User: The target is the ferredoxin subunit of a 3-phenylpropionate/trans-cinnamate dioxygenase from Sphingobacteriaceae, and the binder is a nanobody.

Target sequence: MQKKTQTRLFHFLIFMHMKWHKIPSAALTSSAAIQLLRIDGKAFCLVNDHGEWYATSAKCPHAGANLGEGWCEQGQLVCPYHRHHFDLSIGKGAPGQYNAVRVYPLEWRDNELYIQLPQSLWQKCLSLLK

Starting nanobody: QVQLQESGGGLVQAGDSLRLSCAASGRTFSIDAMGWFRQAPGKEREFVAASVDKPLYADSVKGRFTISRNNAKNTVYLQMNSLKPEDTAVYYCVAEVERPAGGGGGVGIYYYWGQGTQVTVSS

In silico complex, binder last:
């Protein structure tokens, strides 16, 4: 009883909290089109498509593939398993896919790039102790 | 989808050590992080430790508890040294999974909990 109720409660409470984080400067100098990064325990894909930066969730909504192993095709992120396509700016899957990836906001601050990520259960619990 | 099984609990004396284990099964997606919460009788469930980028610990266990993870086995461990009566609780394993939400085509963050294992530390 408590386990099922606790799982549902934590799920809903956590999704409402977002925080800004600085992307490490080393990531901005990488030649890779897609980088799988982890900040405060949250994995995401940082994508550079012809000089434009985007950030998406790390896992493909079709079969959970690592999107960091995919590639870009003119504004689209392509999953390596079944070649599902996702619009980099809004995350919407191509027609017929009926799926999407999450797109995280990016913001430039004095030549540094920031990303807005959801706060994890672990970080929320630690911050409440301060 | 993800089932967690804790083991390693028991009755020990103050100053003793215990190692808790938690194995994840049934998954079709990689587990992003694993950790431990505990609940003493009559108290609220509290955070203990998590294996994320760097291990995270509650202040009450720092220096005494060590969390580690075997990603190949999807198993997390909690080495508990210098146990105190205050550590008496049911210890719950928790797994964080970013996975497809189903039906809607999006991706969500889900937390799966184990059934718990009792740790009792007598003085």
């Amino acid at each position: 009883m408590q386990k099922k109720t606790q799982t549902r409660l934590f799920h809903f409470l956590i999704f409402m909290h977002m925080k800004w984080h600085k992307i490490p400067s080393a990531a901005l100098t990488s030649s890779a089109a897609i980088q799988l990064l982890r900040i405060d325990g949250k994995a995401f894909c940082l994508v550079n498509d012809h000089g434009e930066w985007y950030a998406t969730s790390a896992k493909c909504p079709h079969a959970g593939a690592n999107l960091g192993e995919g590639w870009c095709e003119q504004g689209q992120l392509v999953c390596p398993y079944h070649r599902h396509h996702f619009d980099l700016s809004i995350g919407k899957g191509a027609p017929g896919q009926y799926n999407a990836v999450r797109v995280y906001p990016l913001e430039w601050r004095d030549n540094e790039l920031y990303i807005q990520l959801p706060q994890s259960l672990w970080q929320k619990c630690l911050s409440l102790l301060k | 989808q993800v089932q967690l099984q804790e083991s390693g609990g028991g009755l020990v004396q103050a100053g003793d050590s215990l190692r808790l284990s938690c194995a994840a099964s049934g998954r079709t997606f990689s587990i992003d992080a694993m950790g431990w919460f505990r609940q003493a009788p009559g108290k609220e469930r509290e955070f203990v430790a998590a294996s994320v980028d760097k291990p995270l610990y509650a202040d009450s266990v720092k220096g005494r508890f060590t969390i580690s993870r075997n990603n190949a086995k999807n198993t997390v461990y909690l080495q508990m040294n210098s146990l105190k009566p205050e550590d008496t609780a049911v210890y719950y394993c928790v797994a964080e999974v970013e996975r497809p939400a189903g039906g809607g085509g999006g991706v969500g963050i889900y937390y799966y909990w184990g059934q718990g294992t009792q740790v009792t530390v007598s003085s």

Where is the site?

Expert: It spans strands, loops and helices, including helical stretches near both ends of the target. All structures here are models, and every verdict on binding is a prediction computed from them. Numbering is sequential along each chain, without an antibody scheme.

User: With that nanobody as the baseline, what does Glu96His in CDR3 do?

Expert: Predicted affinity is lower. Glu96 lies against the target's Trp122 and hydrogen-bonds to it. Histidine may be unable to reproduce that arrangement, but the mutant's pose is too uncertain to tell.

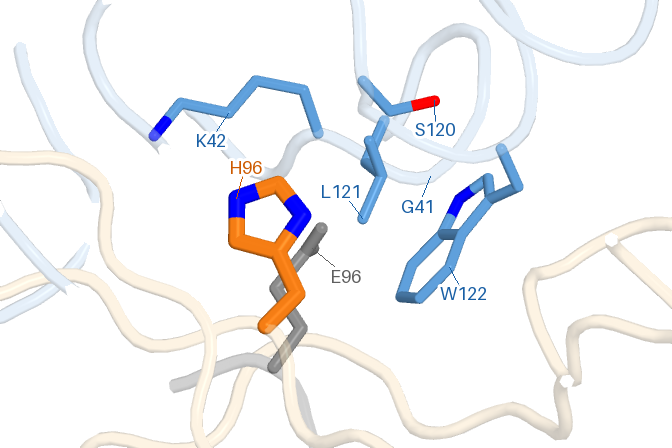
Glu96His near target Lys42, Leu121 and Trp122, with the old side chain gray, the new one orange and target residues blue. These views use one predicted model apiece and draw its polar contacts as dashes; only those that persist from model to model count as bonds in the text.

User: And Val94His, also in CDR3?

Expert: It is a predicted loss. Val94 touches the target's Trp122 too, and a larger, polar ring probably fits poorly there. No reliable pose emerges.

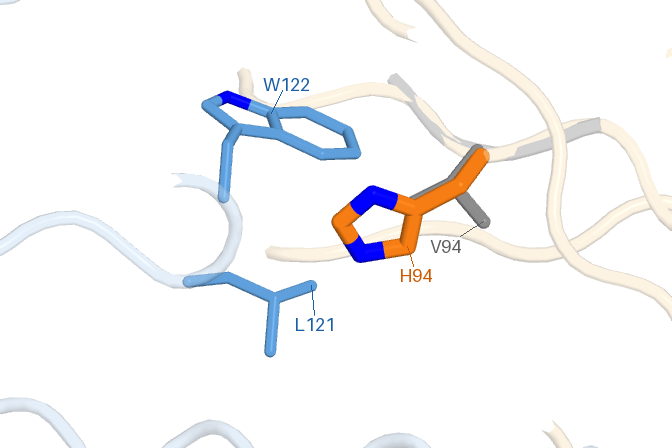
Val94His, laid onto the baseline pose, with target Leu121 and Trp122.

User: What about Phe29Arg+Asp32Trp in CDR1?

Expert: Predicted binding is reduced. Phe29 rests on the target's Ala63 and Gly64, while Asp32 forms a salt bridge with its Lys59. The mutant cannot be placed with confidence, and either substitution could be responsible.

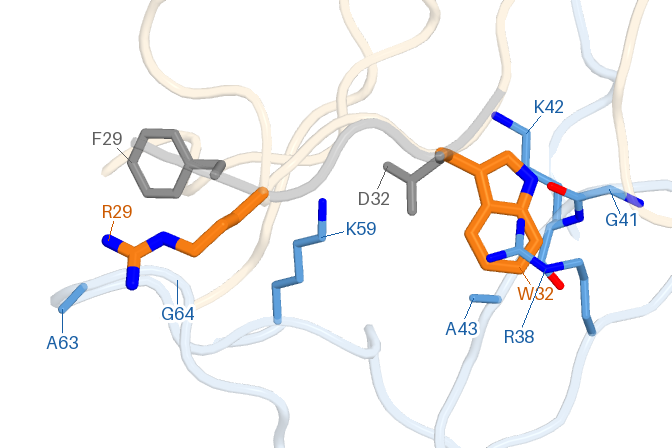
Phe29Arg+Asp32Trp, laid onto the baseline pose, with target Lys59, Ala63 and Gly64.

User: Ile31Phe+Asp32Glu, in the same loop?

Expert: Predicted binding is essentially unchanged, so the baseline stays. Ile31 only grazes the target's Lys59, and Phe31 finds no lasting partner. Glu32 keeps the Lys59 salt bridge and adds one to target Arg38, without net benefit.

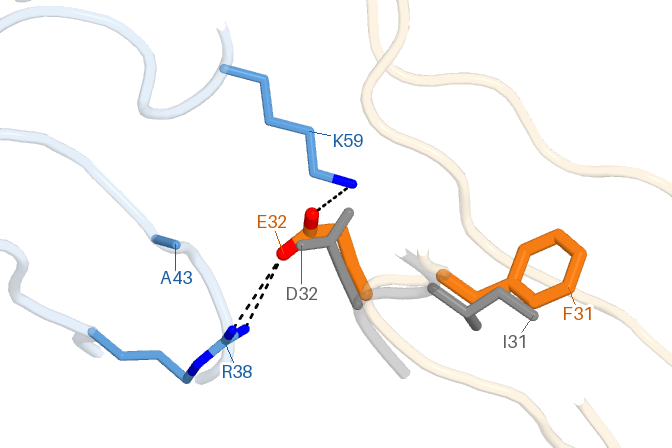
Ile31Phe+Asp32Glu with target Arg38 and Lys59.

User: How about Asp53Glu+Tyr110Glu, in CDR2 and CDR3?

Expert: The pair is predicted to be tolerated, with no gain to carry forward. Glu53 preserves the salt bridge to target Arg38 but drops the hydrogen bond to the target's Gly41 backbone. Neither residue at 110 makes a persistent contact, and the pose shifts, trading some contacts for others.

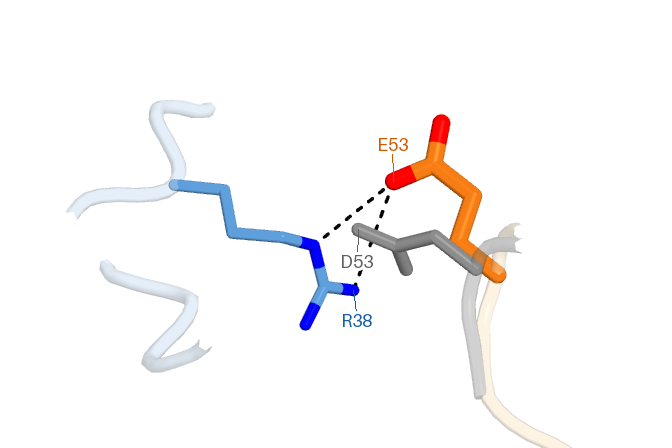
Asp53Glu with target Arg38, the old binder laid onto the new pose.

User: What does Val107Gly in CDR3 do?

Expert: It gives a predicted gain and becomes the baseline. Val107 touches the target's Pro61, whereas glycine has no stable contact, and binder Val52 loosens from target Trp122 as the pose shifts. Those losses don't explain the gain; perhaps glycine lets the loop settle more comfortably.

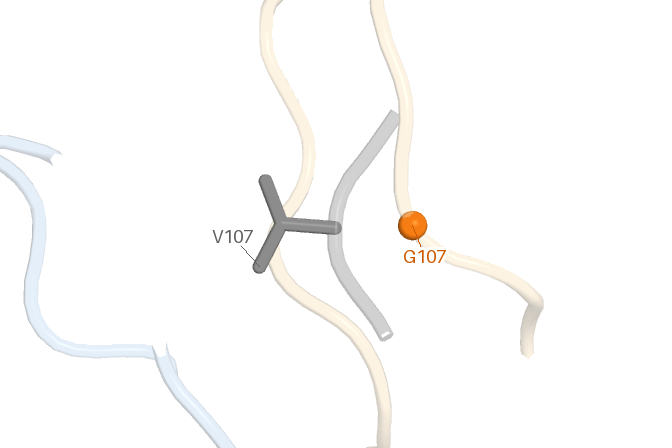
Val107Gly, the old binder laid onto the new pose, with no target residue close enough to draw.

User: And Glu98Tyr in that loop?

Expert: The predicted loss is large. Glu98 forms a salt bridge with the target's Lys42 and hydrogen bonds with its Lys59 and Tyr104. Tyrosine removes the charge and adds bulk, probably upsetting this polar network, though its pose is unresolved.

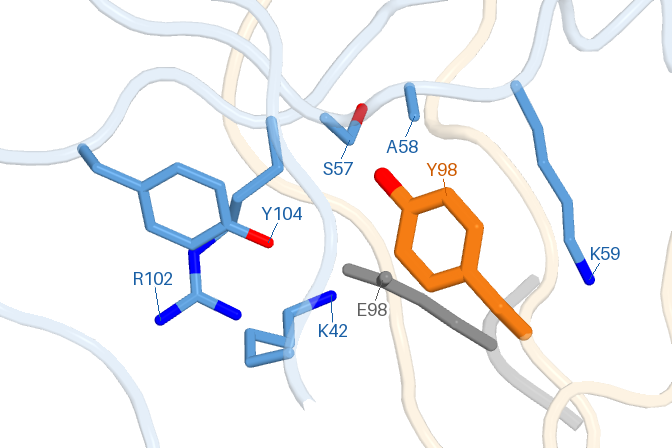
Glu98Tyr, laid onto the baseline pose, with target Lys42, Lys59, Arg102 and Tyr104.

User: What about Gly106Pro+Ile109Leu, both in CDR3?

Expert: Predicted affinity is much higher, making this the baseline. Gly106 has no regular partner, but Pro106 lies against the target's Ile14 and Met16. Leu109 keeps isoleucine's contact with target Pro118, exchanges Met16 for Ser120, and forms a backbone hydrogen bond with Phe15. In the shifted pose, binder Tyr110 also reaches target Phe12. The loop seems to fit the target's strand better, though neither substitution can be credited alone.

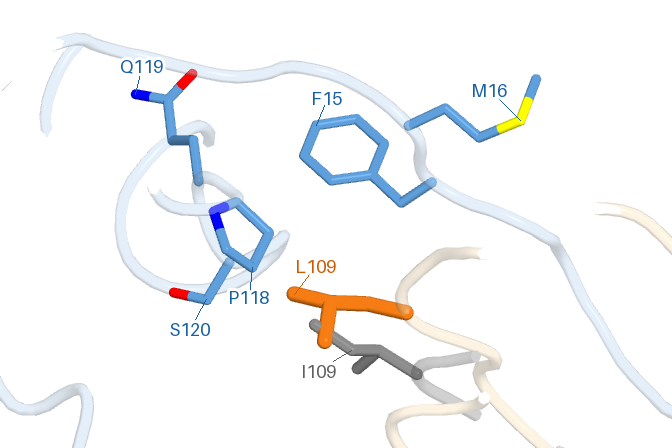
Ile109Leu with target Phe15, Met16, Pro118 and Ser120.

User: Val94Pro+Tyr112Arg, at either end of CDR3?

Expert: This is predicted to be very damaging. Pro94 still touches the target's Trp122, but Arg112 gives up tyrosine's contact with target Phe12, and binder Phe29 loses several contacts. Lost aromatic packing or a backbone strained by proline could each contribute.

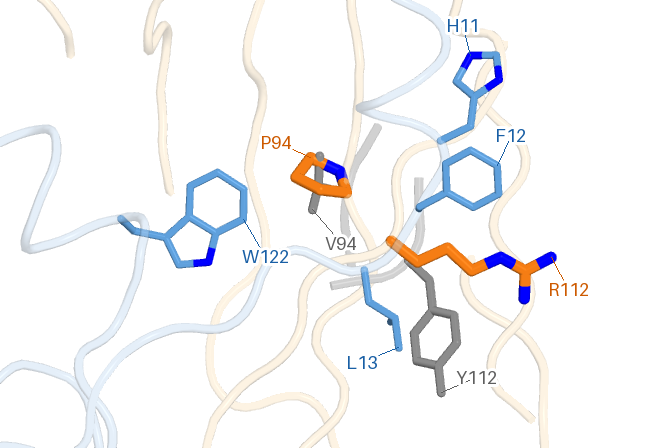
Val94Pro+Tyr112Arg with target Phe12 and Trp122.

User: And Asp53Ser in CDR2?

Expert: Predicted binding is sharply reduced. Asp53 sits against the target's Arg38 in a salt bridge, while serine merely brushes target Gly41. Since the earlier mutant carrying glutamate here is tolerated, the negative charge is probably what matters.

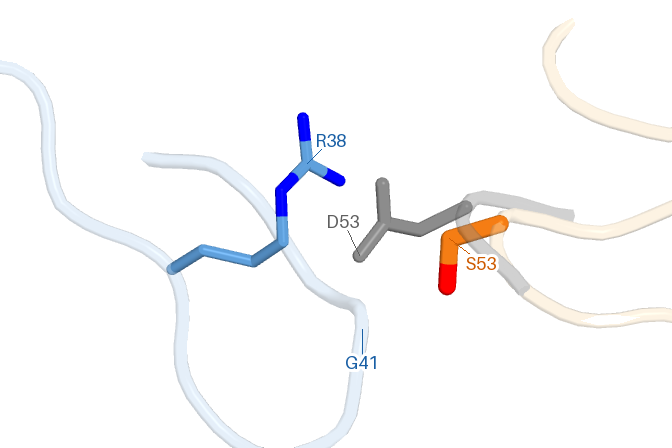
Asp53Ser with target Arg38 and Gly41.

User: What happens with Leu109Tyr+Tyr111Arg in CDR3?

Expert: Predicted affinity is far lower. Both original residues pair with the backbone of the target's strand, and Tyr111 also nestles among target Phe15, Leu121 and Trp122. Arginine seems ill suited to that hydrophobic patch, but there is no dependable pose and the substitutions aren't separated.

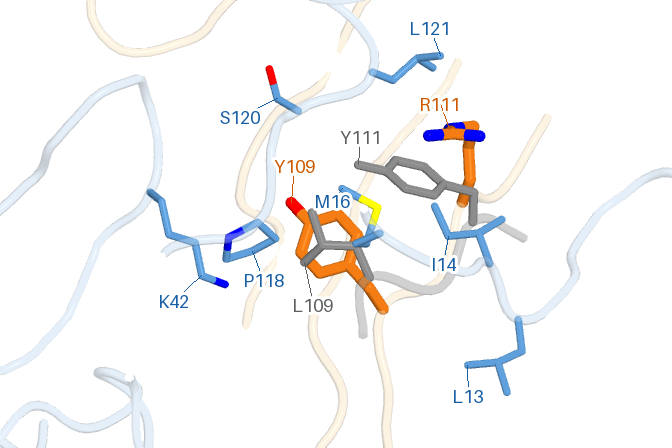
Leu109Tyr+Tyr111Arg with target Leu13, Pro118 and Leu121.

User: Phe29Ser+Gly105Pro, in CDR1 and CDR3?

Expert: Together they give a large predicted loss. Ser29 keeps the backbone hydrogen bond to target Lys59 but lacks the ring that covers the target's His62, Ala63 and Gly64. Position 105 makes no firm contact either way, though proline might reshape the loop. Binder Asp32 also loses its salt bridge.

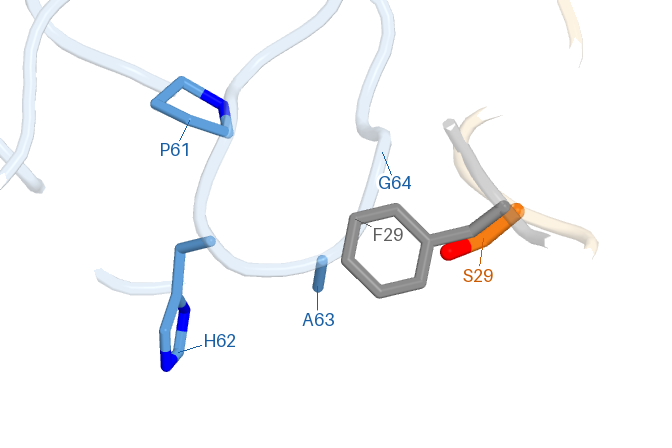
Phe29Ser with target His62, Ala63 and Gly64.

User: How about Val52Trp+Leu56Ile in CDR2?

Expert: Predicted binding is reduced. Val52 only skims the target's Trp122, whereas Trp52 meets it along with Gly41, Ser120 and Gln123. Ile56 keeps leucine's contact with target Leu126. However, binder Pro106 and Leu109 lose their hold around the target's strand, so the added bulk may come at CDR3's expense.

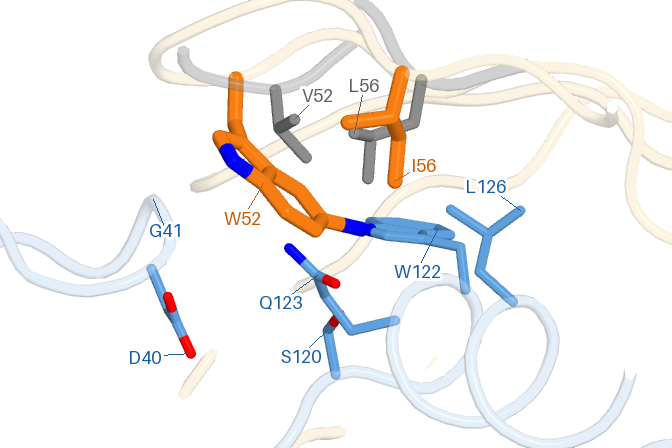
Val52Trp+Leu56Ile with target Gly41, Trp122, Gln123 and Leu126.

User: And Gly108Ser in CDR3?

Expert: It is predicted to be highly damaging. Gly108 lightly contacts the target's Phe15, Met16 and Arg102, and serine retains only the last. The pose shifts, with binder Pro100 leaving target Ala100 and Val101. The loop may need glycine's small size or backbone freedom here.

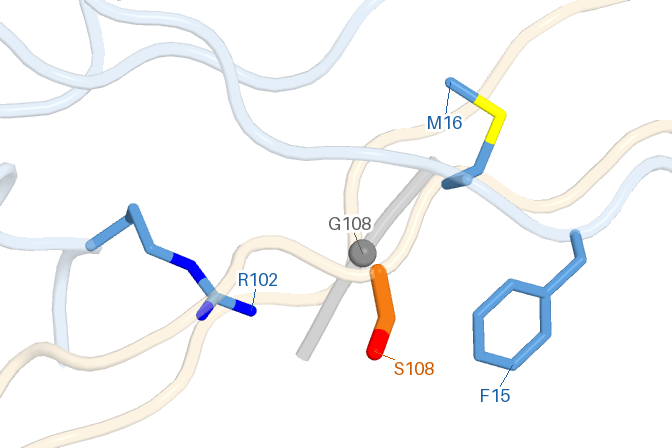
Gly108Ser with target Phe15, Met16 and Arg102.

User: What about Glu98Asp+Tyr110Phe in CDR3?

Expert: Predicted affinity is much lower. Asp98 keeps the salt bridges to target Lys42 and Arg102 and the hydrogen bond to Tyr104, but loses glutamate's packing against the latter two. Phe110 leaves target Phe12 and only grazes Ile14. The pose shifts too, so retaining charge and aromaticity appears insufficient.

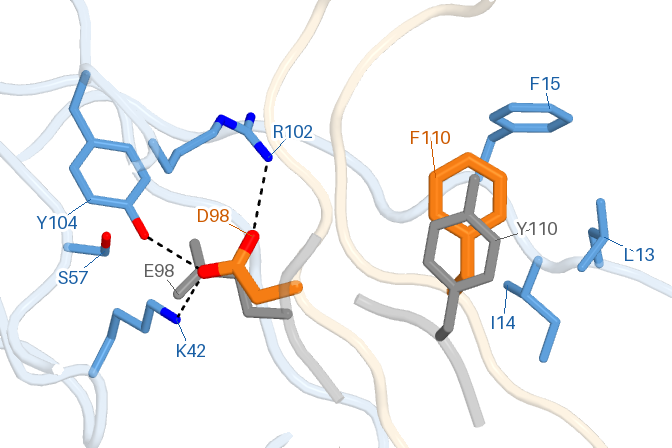
Glu98Asp+Tyr110Phe with target Ile14, Lys42, Arg102 and Tyr104.

User: Leu109Arg, in the same loop?

Expert: That is a predicted loss. Arg109 still touches the target's Pro118 and adds a hydrogen bond to its Gln119, but the backbone pairing moves from target Phe15 to Met16. Its positive charge also lands near target Lys42, a likely source of repulsion.

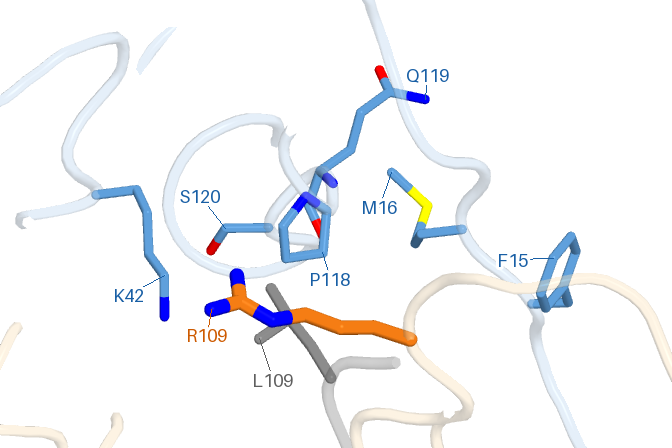
Leu109Arg with target Phe15, Met16, Lys42 and Pro118.

User: What does Ala50Pro in CDR2 do?

Expert: Predicted binding is greatly reduced. Proline touches the target's Trp122 just as alanine does, but binder Asp53 loses target Arg38 and binder Glu96 loses its packing against Trp122. Proline may distort the backbone that positions these partners.

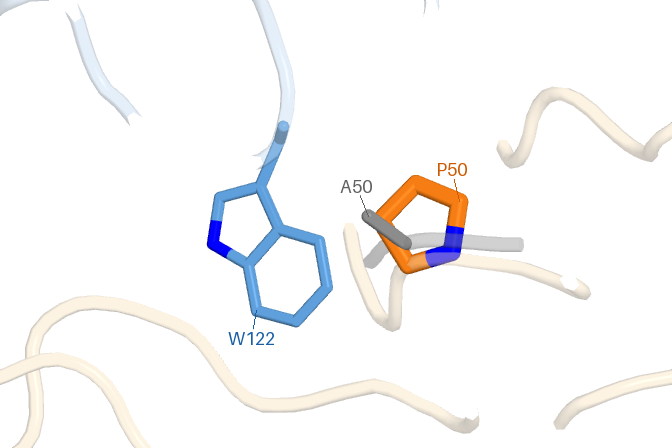
Ala50Pro with target Trp122.

User: And Asp32Glu alone in CDR1?

Expert: Predicted affinity is lower. Glu32 touches the target's Lys59 without forming aspartate's salt bridge. It keeps that bridge alongside Ile31Phe on the starting baseline, so the effect of its extra length seems to depend on the surroundings.

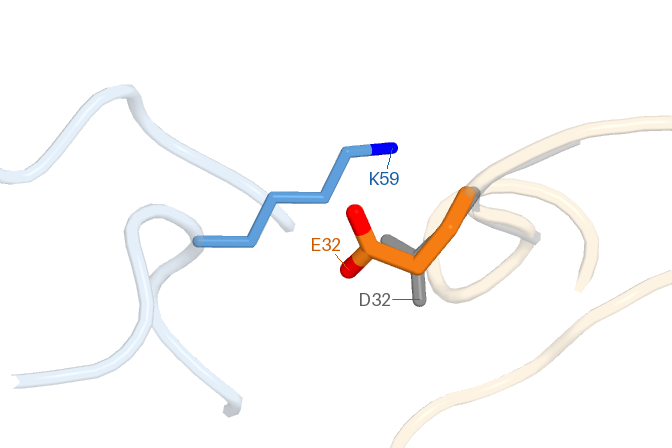
Asp32Glu with target Lys59.

User: Which design is best overall?

Expert: The one carrying Gly106Pro+Val107Gly+Ile109Leu. Its predicted affinity is much higher than the starting nanobody's, with moderate confidence in the modelled interface.

Final sequence: QVQLQESGGGLVQAGDSLRLSCAASGRTFSIDAMGWFRQAPGKEREFVAASVDKPLYADSVKGRFTISRNNAKNTVYLQMNSLKPEDTAVYYCVAEVERPAGGGGPGGLYYYWGQGTQVTVSS

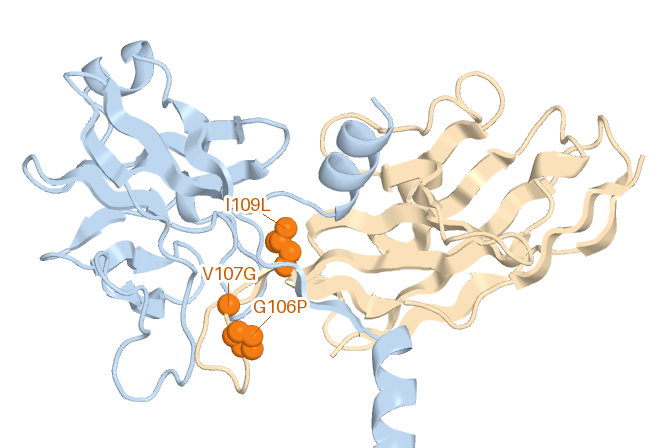
The final complex, with the target pale blue, the binder pale orange and side chains that differ from the start as orange spheres.

User: What does this target want from a binder?

Expert: The predictions favor a hydrophobic cradle for the target's Leu121, Trp122, Cys125 and Leu126. The binder supplies Phe37, Phe47, Leu56 and Tyr111, with compact Ala33, Ala50 and Val94 around the tryptophan and Glu96 hydrogen-bonding to it.

They also favor CDR3 running along the target's strand around Phe12 to Phe15. Binder Leu109, Tyr111 and Trp113 make backbone hydrogen bonds, while Pro106, Tyr110 and Tyr112 add packing and positions 107 and 108 do best as glycine. In CDR1, Phe29 covers the target's loop from His62 to Gly64.

Acidic binder side chains suit the target's positive charges: Asp32 for Lys59, Asp53 for Arg38, and Glu98 for Lys42 and Arg102. The predictions argue against removing those acids, placing arginine at 109, histidine at 94 or 96, or proline at 50, and adding contacts that cost CDR3 its fit along the strand.